The surface that this nanobody covers on its target, a GIY-YIG domain-containing protein from Pseudomonadota, is largely nonpolar and is assembled from helices, strands and flexible-looking loops.

Target sequence: MLNSFQHPPRQQRRPHGSFVKGVTMPKQPCVYILASQPMGTLYIGVTAHLLERIYQHRRGEIPGFTQLHKVHRLVRYEFFATMHEAIAREKQLKRWHRQWKINLIESDNPHWTDLAVALGLEPLASRAPHGGS

Starting nanobody: EVQLQASGGGFVQPGGSLRLSCAASGSTFSTYLMGWFRQAPGKEREFVSAIFPGISGYSYYADSVKGRFTISRDNSKNTVYLQMNSLRAEDTATYYCAPFKPLRWVSSYKYWGQGTQVTVSS

Residues are numbered sequentially along each chain, not by an antibody convention. In the starting model, the nanobody's CDR1 meets target A118 and L119, CDR2 reaches target M25, Q28, Y77, F79 and L119, and CDR3 lies against target V23, M25, L51, Y55, G120 and L121. Framework residues help cover the target loop from V20 to P26.

All structures and effects on binding described here are computational judgments drawn from predicted models, not measurements. Each design is made from, and compared with, the best one so far, called the working design.

## Design 1: F52L/F100Y

F52L/F100Y is predicted to be strongly deleterious. Binder F52, in CDR2, originally rests against target M25, Y77, F79 and L119, while F100, in CDR3, covers target V23 and M25. The edits remove one aromatic ring and add a hydroxyl to the other, and the binder can no longer be placed reliably. Either could disturb these nonpolar contacts, so the starting sequence stays.

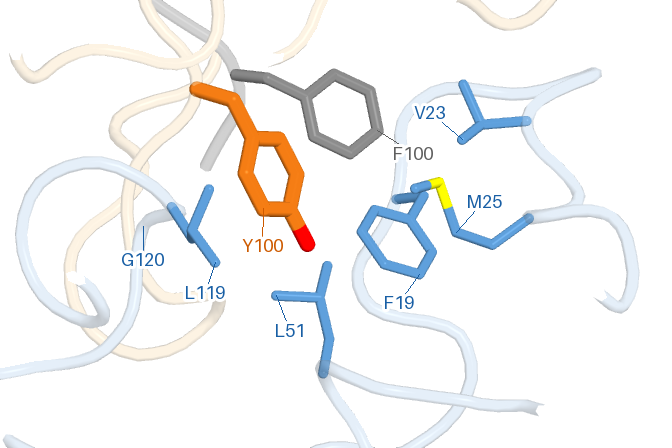
F100Y, with the variant laid onto the earlier pose, near target F19, V23, M25 and L119; the old side chain is gray, the new one orange and target residues blue. Dashes in these pictures mark polar contacts in a single prediction; some don't hold up in repeat predictions, and the text doesn't count them.

## Design 2: L33I

With L33I the modelled interface deteriorates. Binder L33, in CDR1, contacts target L119 and makes a backbone hydrogen bond with target A118; the variant has no dependable binding mode. Isoleucine is similarly hydrophobic but branches closer to the backbone, which may crowd that bond. Leucine is retained.

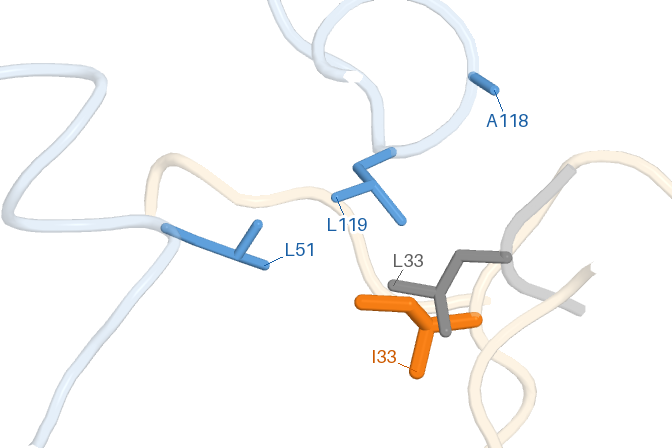
L33I beside target L51, A118 and L119.

## Design 3: F52I/L103D

F52I/L103D is predicted to be very harmful. Binder position 52 again loses its ring, and L103, in CDR3, which lay against target Y55 and L121, becomes a carboxylate. Burying charge among such side chains is usually costly, but the model gives no trustworthy arrangement and the edits cannot be separated. Both are discarded.

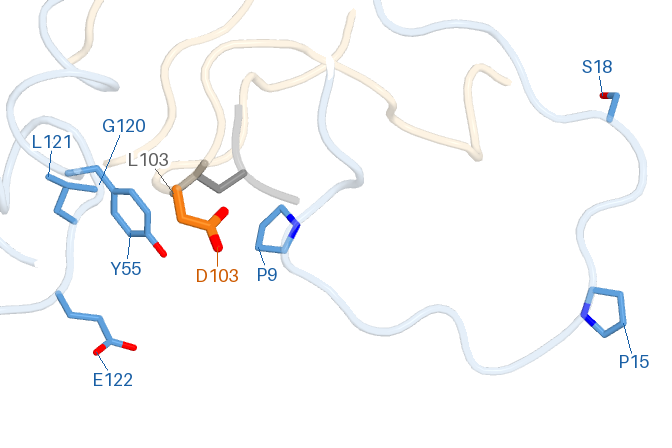
L103D with target residues including Y55, L121 and E122.

## Design 4: Y32E/S56F

The modelled interface deteriorates sharply with Y32E/S56F. Binder Y32, in CDR1, had leaned on target A118, whereas S56, in CDR2, had no consistent partner. Glutamate may be a poor neighbor for alanine, or phenylalanine may be too bulky for its place in the loop. With the binder's placement uncertain, the cause remains open, and neither edit is kept.

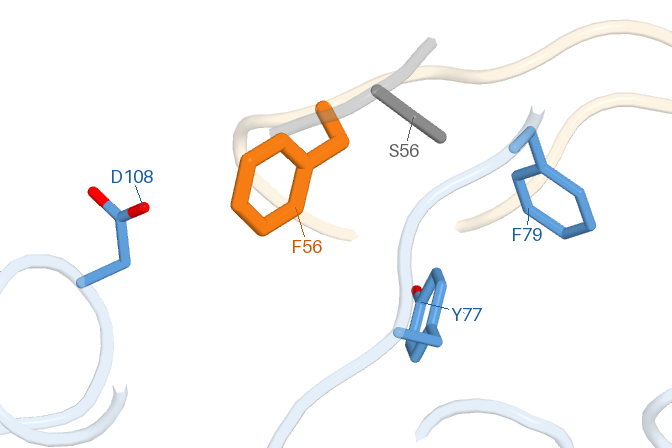
S56F near target Y77, F79 and D108.

## Design 5: F100Y/L103F

F100Y/L103F is predicted to be strongly beneficial. Binder F103 keeps the leucine's contacts with target Y55 and L121 and also reaches P15, F19, L51 and E52. Binder Y100 leaves target V23 and M25 and only grazes F19, V20, L119 and G120.

The whole binder shifts, bringing framework Y60 against target L51 and framework D63 against target G22, with a hydrogen bond from D63 to the T24 backbone. The wider reach of F103 suggests that a broad ring suits this mostly nonpolar patch, although this pair alone cannot assign the credit. It becomes the working design.

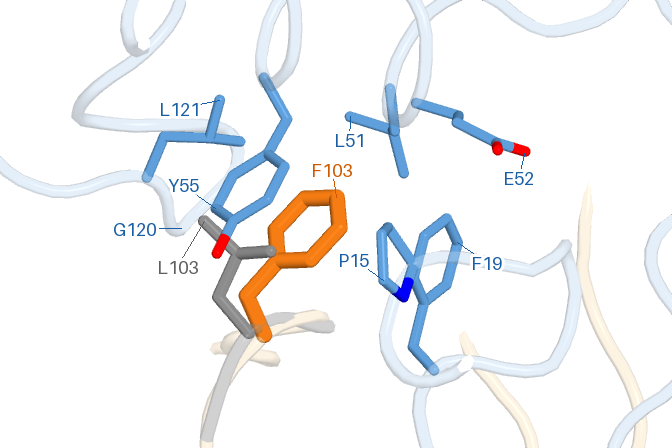
L103F among target P15, F19, L51, E52, Y55 and L121.

## Design 6: T31R

T31R is predicted to be neutral. Binder T31, in CDR1, only brushes target A118, and arginine adds just a glancing contact with target T113. The position appears to lie at the rim, where a long charged side chain can remain in solvent. The working design is unchanged.

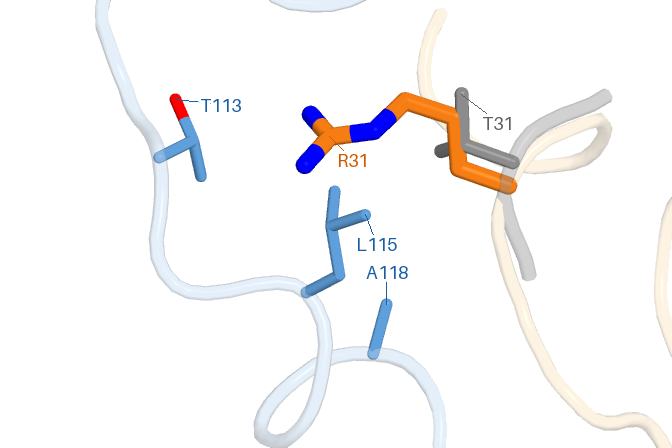
T31R near target T113, L115 and A118.

## Design 7: F52Q

On its own, F52Q is predicted to be severely deleterious. In the working design, binder F52 nestles among target L50, L51, Y77, F79 and L119. Glutamine offers a polar amide to this hydrophobic cluster, and no convincing complex emerges. This single edit shows that the prediction is sensitive to position 52, probably because the ring fills the site. F52 stays.

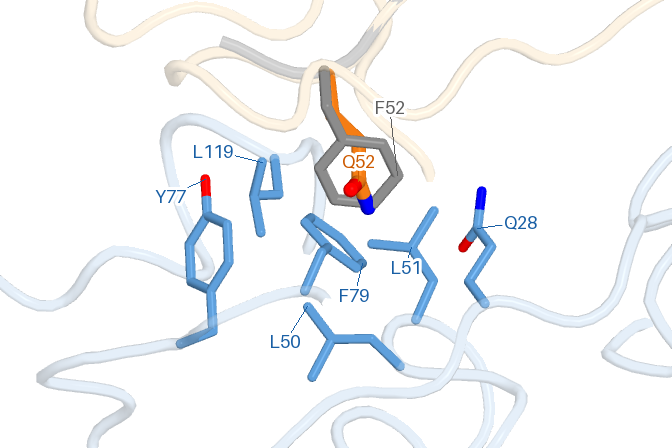
F52Q, with the variant laid onto the earlier pose, among target L50, L51, Y77, F79 and L119.

## Design 8: Y32I/F52T

Y32I/F52T causes a large deterioration in the modelled interface. Both binder rings, one beside target A118 and the other in the hydrophobic cluster, give way to smaller branched side chains, and the binding mode becomes uncertain. Leucine, isoleucine, glutamine and threonine at 52 have now all accompanied large predicted losses, suggesting that nonpolar character without the ring is insufficient. The share due to Y32I is unknown, and the pair is dropped.

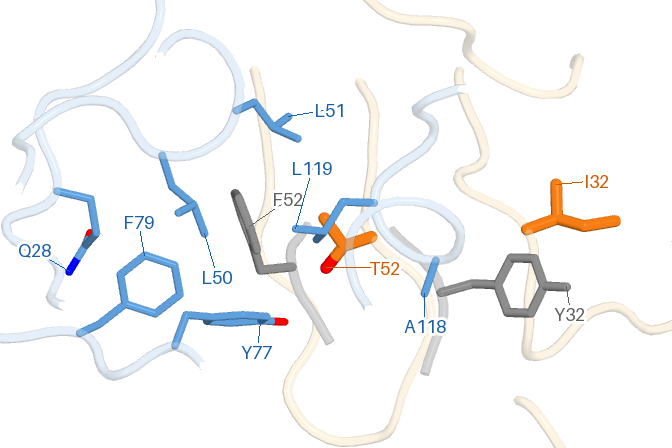
F52T and Y32I with target residues including L50, Y77, F79, A118 and L119.

## Design 9: P102E

P102E is predicted to be very harmful. Binder P102, in CDR3, sits against target L51 and G120. Glutamate gains a backbone hydrogen bond with G120 but brings its negative charge close to target E122. The binder moves: its F47 loses target V20, and its F52 and Y60 lose target L51, although other binder residues pick up both partners. Charge repulsion and the loss of proline's rigidity are plausible causes. Proline is kept.

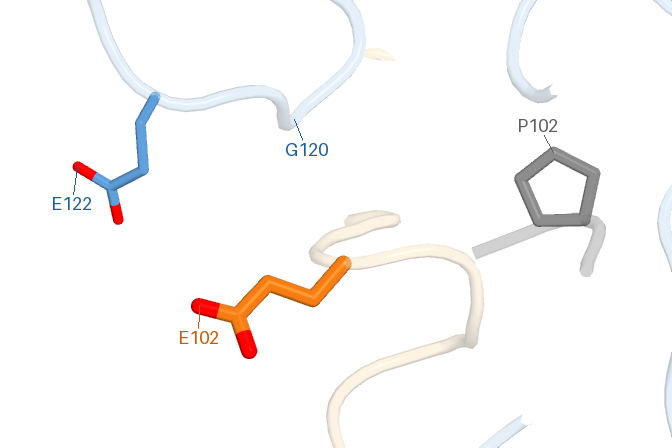
P102E near target G120 and E122, with the old binder laid onto the new pose.

## Design 10: T31A/Y58V

The modelled interface improves with T31A/Y58V. Binder A31 touches target A118 as lightly as threonine did. In CDR2, V58 preserves the tyrosine's contacts with target Q28 and F79 while giving up a hydrogen bond to the F80 backbone. That bond is evidently dispensable here, but the contacts do not explain the gain, and neither edit is tested alone. Both enter the working design.

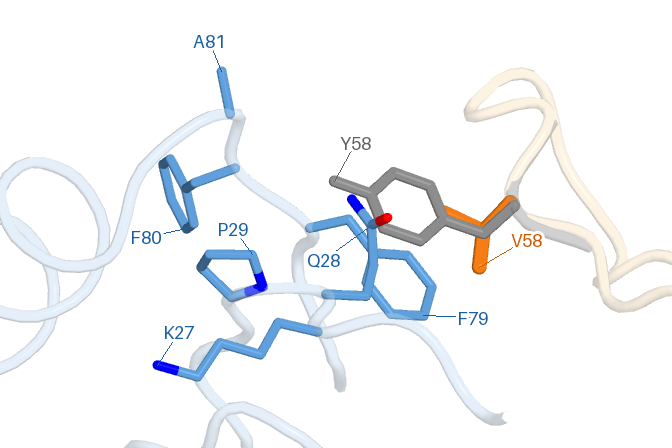
Y58V beside target Q28, F79 and F80.

## Design 11: V58M/K101S

V58M/K101S is predicted to be strongly deleterious. Binder M58 meets the same target residues as valine, Q28 and F79. In CDR3, S101 keeps the lysine's contact with target G120 and adds a hydrogen bond to its backbone.

The binder shifts, however. Its P102 gains a backbone bond with target V20, but its L33 and Y60 lose target L51, and its D63 loses a backbone bond with target G22. These losses may outweigh the new bonds, though which edit drives them is unclear. Neither is carried forward.

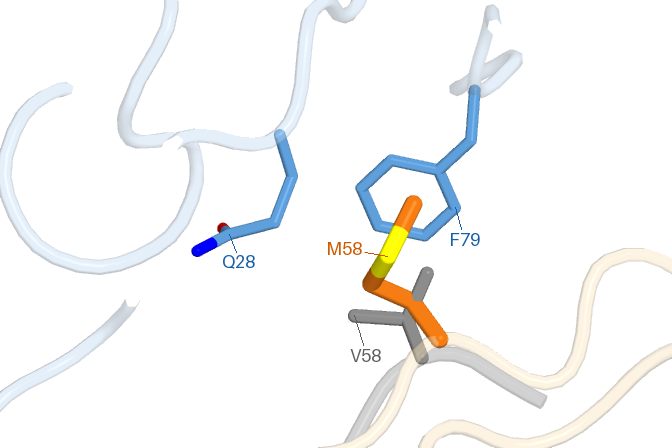
V58M beside target Q28 and F79.

## Design 12: Y100F

Y100F, which restores the starting residue, is predicted to be helpful. Binder Y100 only skimmed target F19, L119 and G120, whereas phenylalanine settles against F19 and V20. Elsewhere, the binder's S59 gains a backbone hydrogen bond to target Q28 and its D63 meets target V23 and T24, while its Y60 loses target P26.

Without the hydroxyl, the ring probably fits its nonpolar neighbors better. The result also points to L103F as the likely source of the gain in design 5. This variant is the new working design.

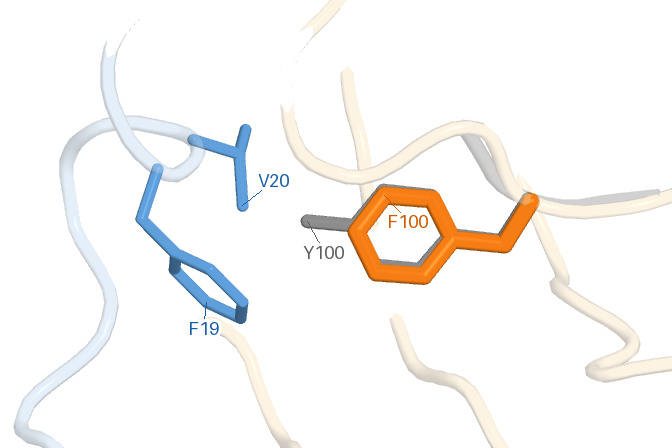
Y100F against target F19 and V20.

## Design 13: F100P/P102R

Under F100P/P102R the modelled interface deteriorates greatly. Binder P100 touches target L119 instead of F19 and V20. Binder R102 meets target Y55 and forms a backbone bond with G120, but gives up the proline's contacts with F19 and L51 and its backbone bond with V20. As the binder shifts, its F47 loses target V20, F52 trades L50 for M25, and V58 loses Q28.

Both charges tried at 102 thus accompany a displaced binder, hinting that proline's shape matters, although F100P could also be responsible here. The edits are not kept.

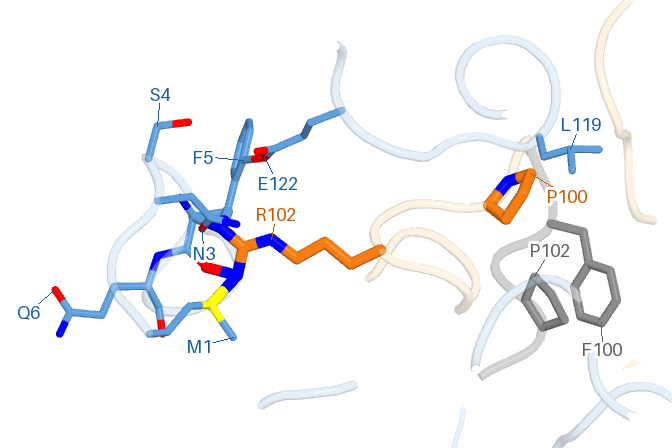
P102R and F100P, with the old binder laid onto the new pose, shown with target M1, N3 to Q6, L119 and E122.

## Design 14: A31V

A31V is predicted to be harmless, with no clear benefit. Like alanine, binder V31 makes only slight contact with target A118. Together with T31R, this suggests a peripheral position with little side-chain preference. Alanine remains.

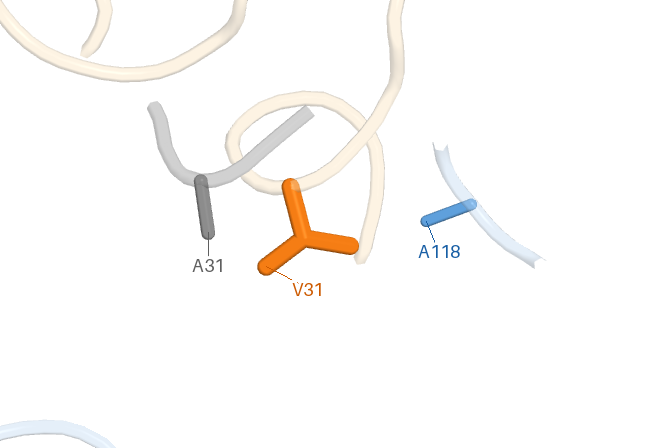
A31V next to target A118.

## Design 15: S59A

S59A leaves the modelled interface about as good as before. Binder position 59, in CDR2, bonds to target Q28 through its backbone, which alanine does equally well. A new hydrogen bond from binder K66 to the target T24 backbone brings no evident advantage, so serine is retained.

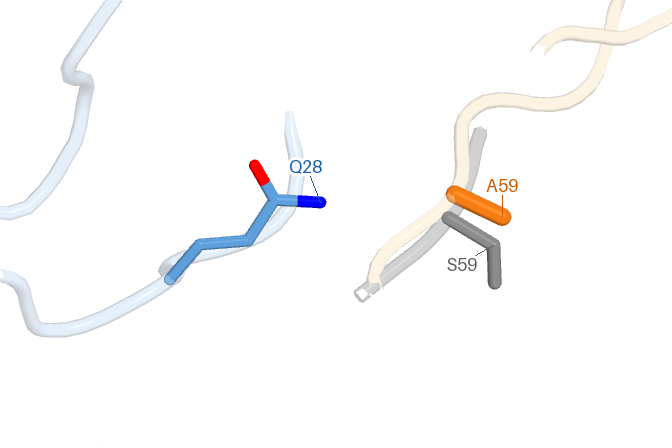
S59A beside target Q28.

## What the target asks of a binder

The best design overall is design 12, which differs from the start by T31A/Y58V/L103F. Its interface is confidently modelled and is predicted to be far better than the starting one.

Final nanobody: EVQLQASGGGFVQPGGSLRLSCAASGSTFSAYLMGWFRQAPGKEREFVSAIFPGISGVSYYADSVKGRFTISRDNSKNTVYLQMNSLRAEDTATYYCAPFKPFRWVSSYKYWGQGTQVTVSS

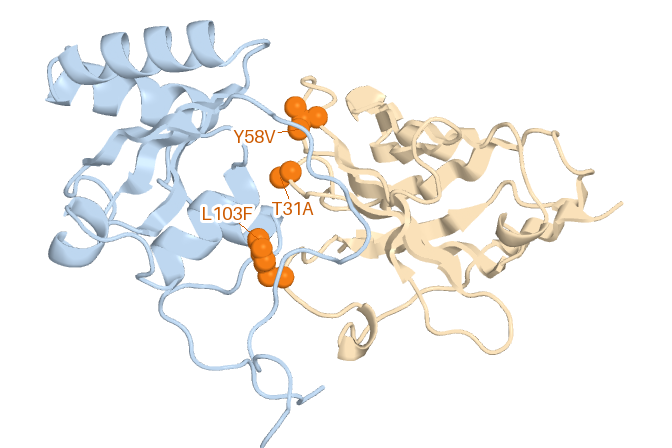
The final complex, with the target pale blue, the binder pale orange and side chains that differ from the start as orange spheres.

The predictions favor phenylalanine at three binder positions: F52 in the cluster of target L50, L51, Y77, F79 and L119; F100 against target F19 and V20; and F103 across target S18, F19, L51, E52, Y55 and L121. They also favor L33 and P102, which both contact target L51 and make backbone bonds with A118 and V20, respectively.

Around this core, binder V58 suffices against target Q28 and F79, while framework F47, Y60 and D63 hold the target loop from F19 to Q28. Binder R104 forms a salt bridge with target E122, though these last four binder positions are never varied. Position 31 tolerates varied side chains, and 59 accepts alanine.

The predictions argue against removing the ring at 52, using isoleucine at 33, adding a hydroxyl at 100 or placing glutamate at 102. Replacing Y32 or K101, or putting aspartate at 103, also warrants caution, though the evidence comes only from paired edits. Throughout, the models favor well-fitted nonpolar contacts over extra hydrogen bonds gained as those contacts are lost.